User: The target is the tRNA(fMet)-specific endonuclease VapC.

Target sequence: MNKIKIYLDTSVISYLDQQDAPERMKETQEIWELFKEGKYEVYISDVVVYEINQCSREKRETLLDYLDQIEYNIIETDEGTVELAEKFIDFGFLKRKSYDDCRHIAAAILAGCDFIISWNFKHIVNVKTIRGIKAITTYEGYKDLMIYPPSALLEEEEEDYGSDDKRT

Starting minibinder: LSRLQRPQKALRRTINELDAEQEEIKKEIKRLKDSDEDNEEEIKKLNDRLTKVFYAIFYTFRAILAAKAAYAAEQAN

Predicted complex (target, then binder):
């Protein structure tokens, strides 16, 4: 069994109920259905647990209710995660104020995830971070980590006139 | 019927207690961070405890969801 391993940061869970971003909310709900089907091996980490704890009580319960709908694995972070996250800051493509974002990415790398999926364009899903992470994984000998927004998991609809078969 | 709902009420009380503990830990972490002293080790211990408290909340909430599902199944019979 060779399921794609997908790490989710907290932003993905938050967007399931994001009324002021209805297009992103809808896309996020669509990928949540894929996770319910067991198509992917889904990962979160204790960084996600920490960030959910920072929410209001009502929001926390909403996010936990969403997580209960899917099967997932929880990565425990450790000193190796801290060391790798610090390298992102030392290389200069992420700043110390984004330390938790660094821990998300480091956790995904060390767990051997194929993708990290996030709505965080400012710090995660951008060219500077993608290039920096590629350099680190190549130099340190880690497995490649692809960095995508949730919409990248959505299959293209076939055109009415018969396009190519779906990829898997 | 009340027998099936008693566990949900107790579990909600447990969550309230855990929330209070979480807030106490957060306040202590903030106080230590605002200090000029080196409190790095104690802050680490408190953060570890905070994570355990959230896992306790997390699993207690899942137990509430399971109890709700069991109650709904009983009503359908």
């Amino acid at each position: 069994m060779n399921k794609i391993k997908i790490y989710l940061d907290t932003s993905v869970i938050s967007y399931l109920d994001q009324q002021d971003a209805p297009e992103r909310m809808k896309e996020t709900q669509e990928i949540w259905e894929l996770f319910k089907e067991g198509k992917y091996e889904v990962y979160i980490s204790d960084v996600v647990v920490y960030e959910i704890n920072q929410c209001s009580r009502e929001k926390r319960e909403t996010l936990l209710d969403y997580l209960d709908q899917i099967e997932y694995n929880i990565i425990e972070t450790d000193e190796g995660t801290v060391e790798l996250a610090e390298k992102f800051i030392d290389f200069g493509f992420l700043k110390r104020k984004s330390y938790d974002d660094c821990r998300h990415i480091a956790a995904a790398i060390l767990a051997g995830c194929d993708f990290i999926i996030s709505w965080n364009f400012k710090h995660i899903v951008n060219v500077k971070t993608i290039r920096g992470i590629k350099a680190i994984t190549t130099y340190e000998g880690y497995k490649d980590l692809m960095i995508y927004p949730p919409s990248a998991l959505l299959e293209e609809e076939e055109e009415d006139y018969g396009s190519d078969d779906k990829r898997t | 019927l009340s027998r099936l709902q008693r566990p949900q009420k107790a579990l909600r009380r447990t969550i309230n207690e855990l929330d209070a503990e979480q807030e106490e830990i957060k306040k202590e972490i903030k106080r230590l961070k605002d200090s000029d002293e080196d409190n790095e080790e104690e802050i680490k211990k408190l953060n570890d405890r905070l994570t355990k408290v959230f896992y306790a909340i997390f699993y207690t909430f899942r137990a509430i969801l399971a109890a709700k599902a069991a109650y709904a199944a009983e009503q359908a019979n």

Reply: Every structure and effect on binding here is a model's prediction, with no assay behind it.

User: What happens with binder substitutions F to R at position 54 and R to E at position 62?

Reply: The modelled interface deteriorates, so the start remains the incumbent. On the binder's second helix, F54 rests against target V49 and N53, while R62 has no lasting partner. The mutant cannot be placed reliably. A charge beside nonpolar V49 may be costly, but neither substitution is isolated.

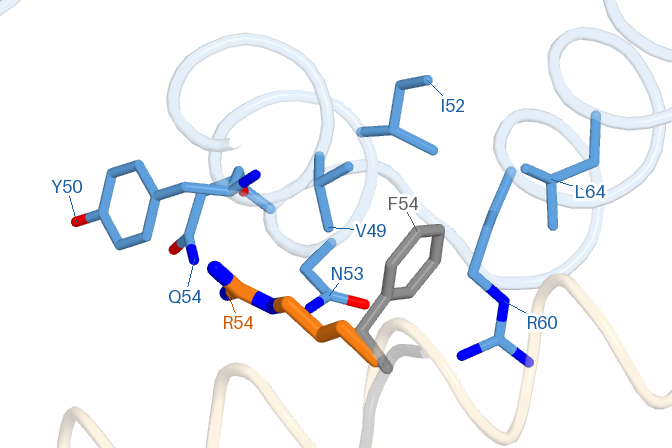
F to R at position 54, overlaid on the incumbent's pose near target V49 and N53, with the old side chain gray, the new orange and target residues blue. Only one of the repeated predictions is pictured each time, with dashes for its possible hydrogen bonds; the description keeps to bonds found in a majority of the models.

User: How about R to K at position 12, I to E at position 15 and K to N at position 26?

Reply: These are predicted to impair binding and are dropped. On the first helix, R12 forms a salt bridge with target E61, while I15 and K26 graze target R60 and Q54, respectively. The new pose is uncertain, though binder E15 might repel target E61.

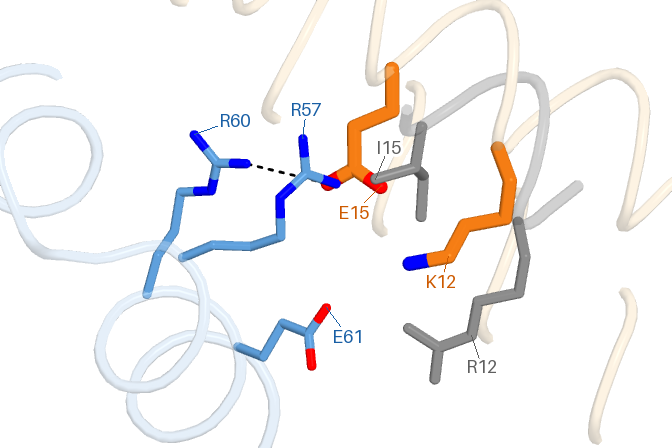
I to E at position 15 and R to K at position 12, near target R57, R60 and E61.

User: And F to M at position 61 with L to N at position 65?

Reply: Predicted binding is essentially unchanged, and the incumbent stays. Methionine covers target E61 and L64 as phenylalanine does, suggesting that a ring is optional. Binder N65 keeps leucine's contact with target D68 and adds a hydrogen bond, without net benefit.

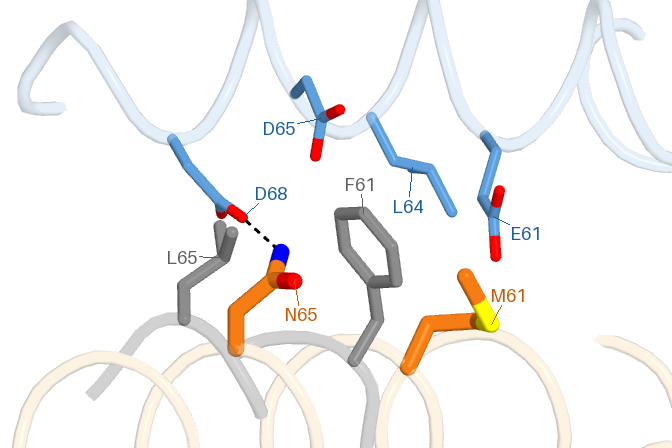
F to M at position 61 and L to N at position 65, near target E61, L64 and D68.

User: What about I to R at position 15 and F to L at position 61?

Reply: The pair is predicted to destabilize the complex and is set aside. No dependable pose emerges. Arginine could be repelled by target R60, which I15 skims, and leucine may cover target E61 and L64 less well than F61.

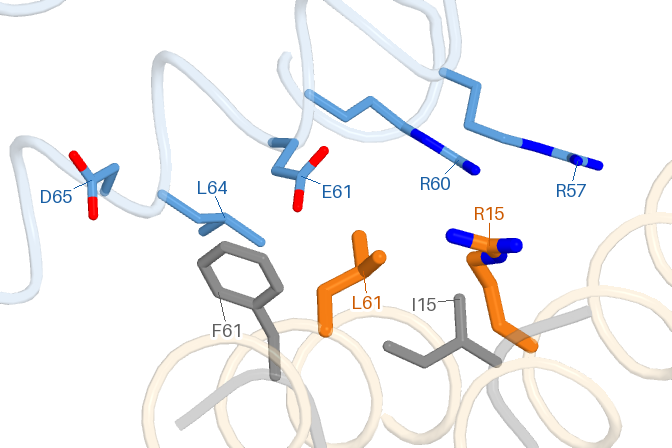
I to R at position 15 and F to L at position 61, near target R60, E61 and L64.

User: What comes of D to E at position 48, F to Y at position 54 and T to A at position 60?

Reply: The modelled interface deteriorates, leaving the incumbent in place. Of the original residues, only F54 steadily touches the target, at V49 and N53. With the mutant's placement uncertain, the contacts do not explain the loss.

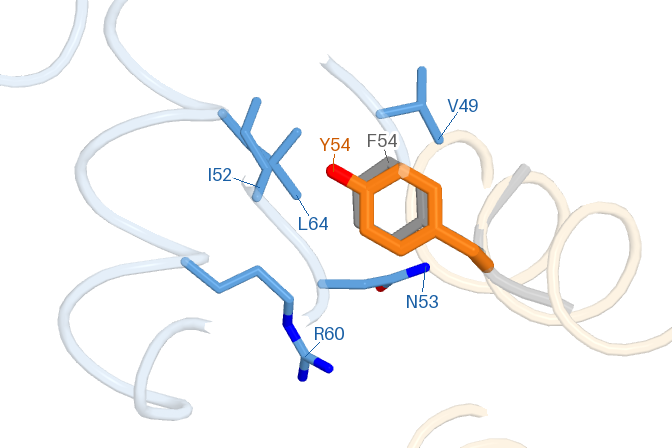
F to Y at position 54, overlaid on the incumbent's pose near target V49 and N53.

User: And F to Y at position 54 alone?

Reply: The modelled interface improves greatly, making this the incumbent. The ring keeps target N53, trades V49 for Y50 and gains a hydrogen bond to Q54. Tyrosine's hydroxyl seems to suit this partly polar patch. The previous loss therefore points to the substitutions at 48, 60 or both.

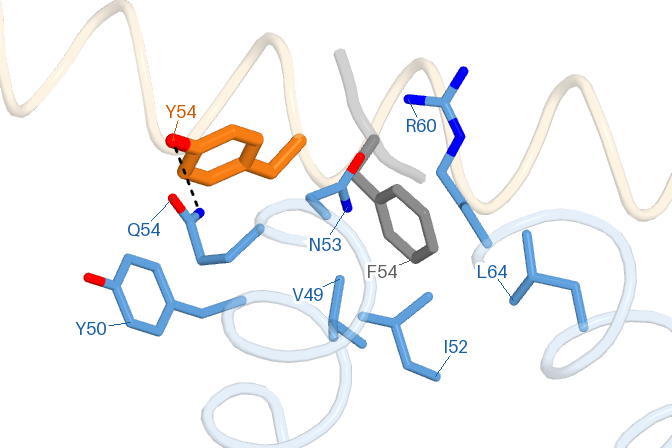
F to Y at position 54, near target Y50, N53 and Q54.

User: How do D to Q at position 19, K to H at position 26 and R to V at position 62 fare?

Reply: They are predicted to impair binding severely and are discarded. Binder D19 forms salt bridges with target R57 and R60, whereas K26 and R62 only brush the target. Losing that negative charge is the likeliest cause, though it is not isolated and the new pose is unreliable.

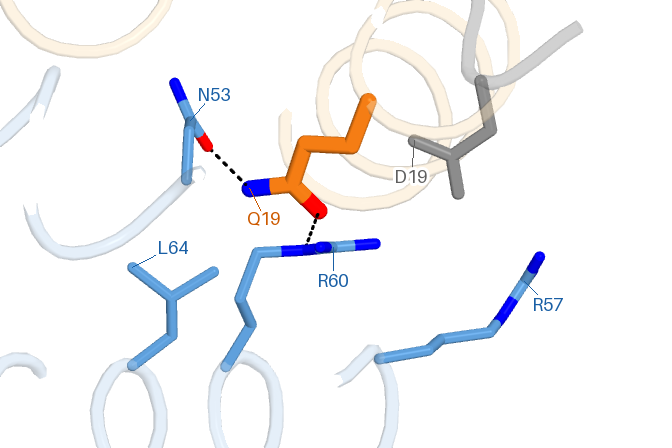
D to Q at position 19, near target R57 and R60.

User: What does I to E at position 57 do?

Reply: It is predicted to destabilize the complex, so isoleucine stays. Packing against target R60 gives way to a salt bridge with it and a hydrogen bond to target N53. Binder F61 and R62 gain contacts, while L65 loses target D68. The new bonds may not repay the cost of stripping water from glutamate.

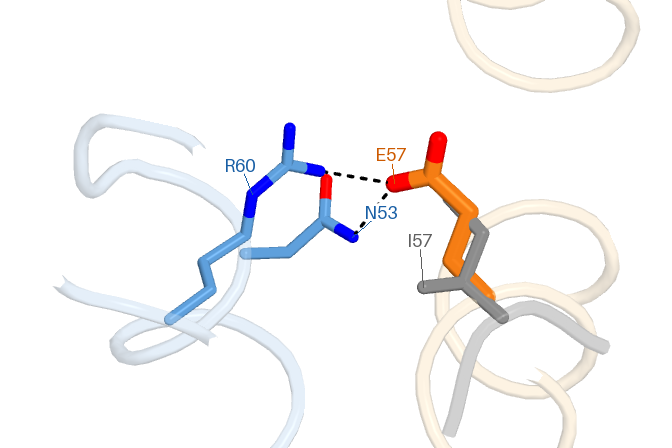
I to E at position 57, near target N53 and R60.

User: What about I to Q at position 15 with F to Y at position 61?

Reply: This mutant is predicted to improve binding and becomes the incumbent. Where isoleucine makes only glancing contact, Q15 hydrogen-bonds to target R57 and E61. Binder Y61 retains the ring's packing against target E61, L64 and D65 and adds a hydrogen bond to D65. Either substitution could be responsible.

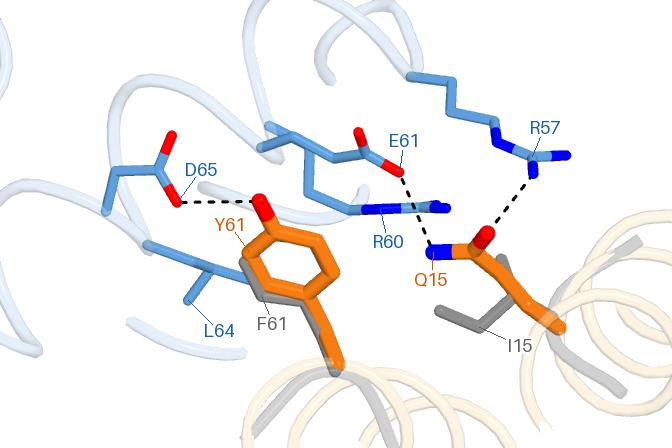
I to Q at position 15 and F to Y at position 61, near target R57, E61 and D65.

User: And Y to M at position 55?

Reply: The modelled interface improves, and methionine is carried forward. It gives up a hydrogen bond to target D46 but still lies against it and reaches target V49, while binder Y59 settles against target I74. A flexible, nonpolar chain probably fits this hydrophobic patch better.

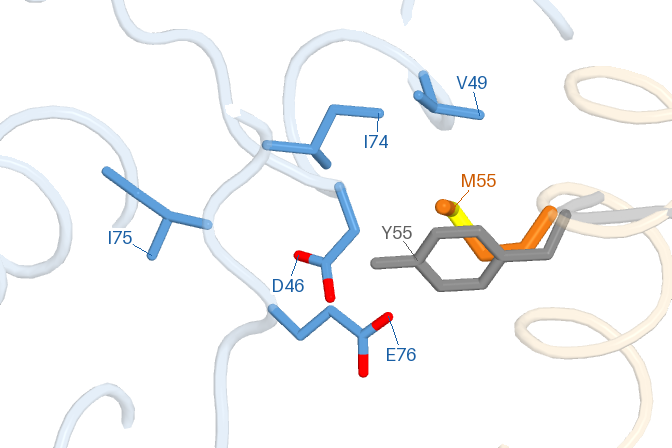
Y to M at position 55, near target D46, V49 and I74.

User: What follows from N to D at position 16, Q to A at position 22 and I to L at position 64?

Reply: The modelled interface holds level, so the incumbent remains. Position 16 exchanges a hydrogen bond to target R57 for a salt bridge, perhaps adding little because binder D19 already pairs with that arginine. Position 22 loses only faint contacts, and 64 has no steady partner either way.

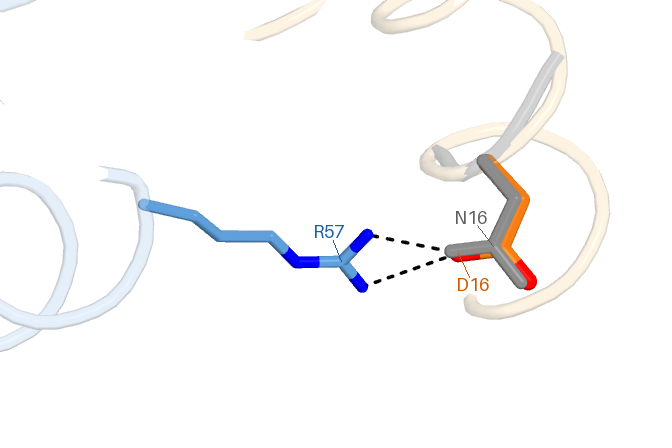
N to D at position 16, near target R57.

User: How about K to I at position 9 and F to H at position 58?

Reply: Predicted binding hardly moves, and the pair is not kept. Binder F58 nestles among target V49, L64, Y72 and I74. Histidine keeps V49 and hydrogen-bonds to Y72, while binder M55 picks up I74, plausibly offsetting the lost packing. Position 9 has no steady contact before or after.

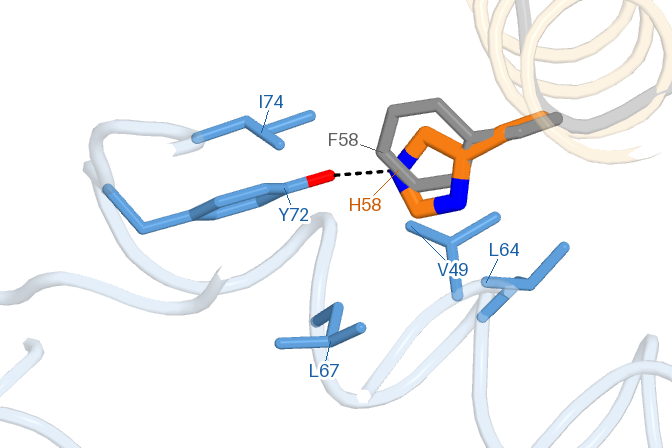
F to H at position 58, near target V49, L64, Y72 and I74.

User: And P to I at position 7, Q to I at position 15 and F to H at position 58?

Reply: Together they are predicted to stabilize the complex, giving a new incumbent. Binder H58 again hydrogen-bonds to target Y72, this time keeping both V49 and L64. Binder L50, T51 and M55 gain target Y50, D46 and I74, respectively. Position 7 has no steady partner, but removing proline may firm up the first helix. Restoring I15 forfeits glutamine's hydrogen bonds, suggesting that they are dispensable. No single substitution can take the credit.

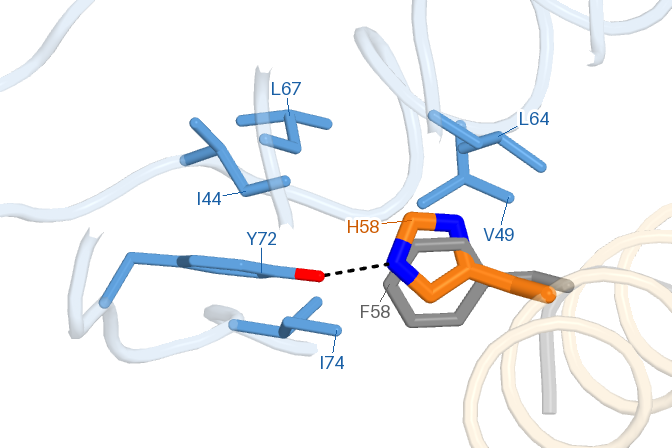
F to H at position 58, near target I44, V49, L64 and Y72.

User: What does R to H at position 12 do?

Reply: The complex is predicted to be about as stable, so arginine stays. Histidine loses the salt bridge to target E61 but also eases the like-charge encounter with target R57, which it merely grazes. These effects may cancel.

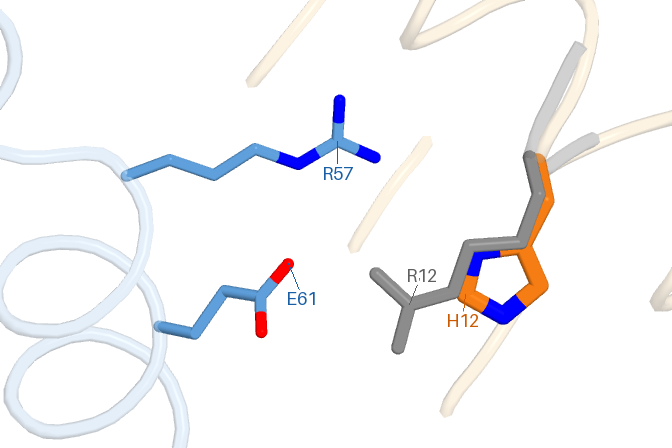
R to H at position 12, near target R57 and E61.

User: And Y to P at position 59?

Reply: The modelled interface deteriorates sharply, and tyrosine is retained. Binder Y59 leans on target I74, whereas the mutant has no trustworthy pose. Proline lacks a backbone hydrogen-bond donor and probably disrupts the second helix, which carries most of the interface.

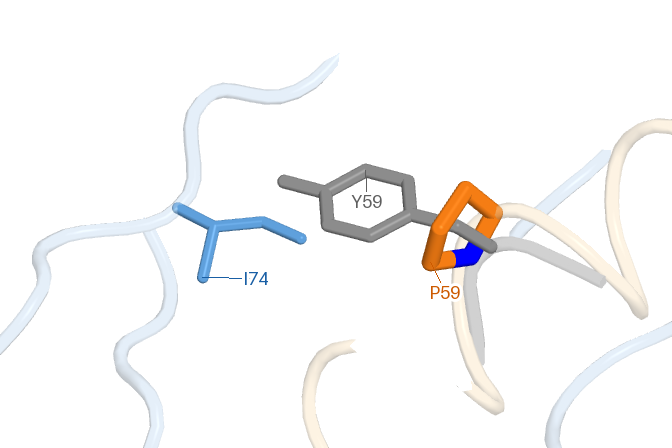
Y to P at position 59, overlaid on the incumbent's pose near target I74.

User: Which design ranks best overall, and what does this target want?

Reply: The best is the incumbent: LSRLQRIQKALRRTINELDAEQEEIKKEIKRLKDSDEDNEEEIKKLNDRLTKVYMAIHYTYRAILAAKAAYAAEQAN

It is predicted to bind far better than the start, differing by I7, Y54, M55, H58 and Y61.

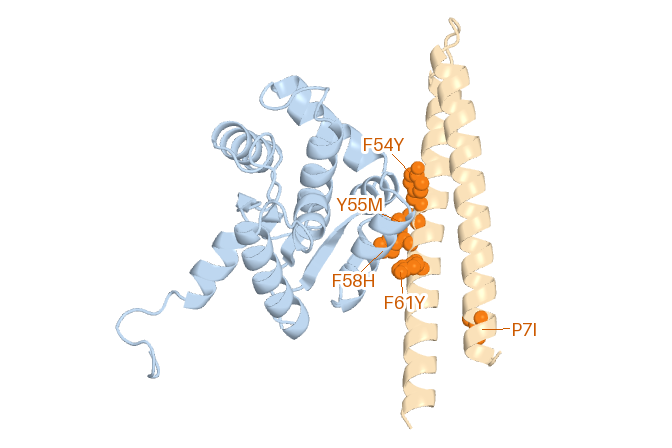
The final complex, with the target pale blue, the binder pale orange and side chains that differ from the start as orange spheres.

On the binder's second helix, the predictions favor rings that both pack and hydrogen-bond. The clearest case is Y54, against target Y50, N53 and Q54. Binder Y61 and H58 follow that pattern, bonding to target D65 and Y72, though neither is isolated. Nonpolar side chains are favored at 55, against target V49 and I74, and at 57, alongside target R60. On the first helix, they appear to favor an acid at 19 facing target R57 and R60, while 12 and 16 allow some variation.

The predictions argue against proline at 59 and glutamate at 57 and, less certainly, against charges at 15 or arginine at 54. An added salt bridge or hydrogen bond does not by itself ensure better predicted binding.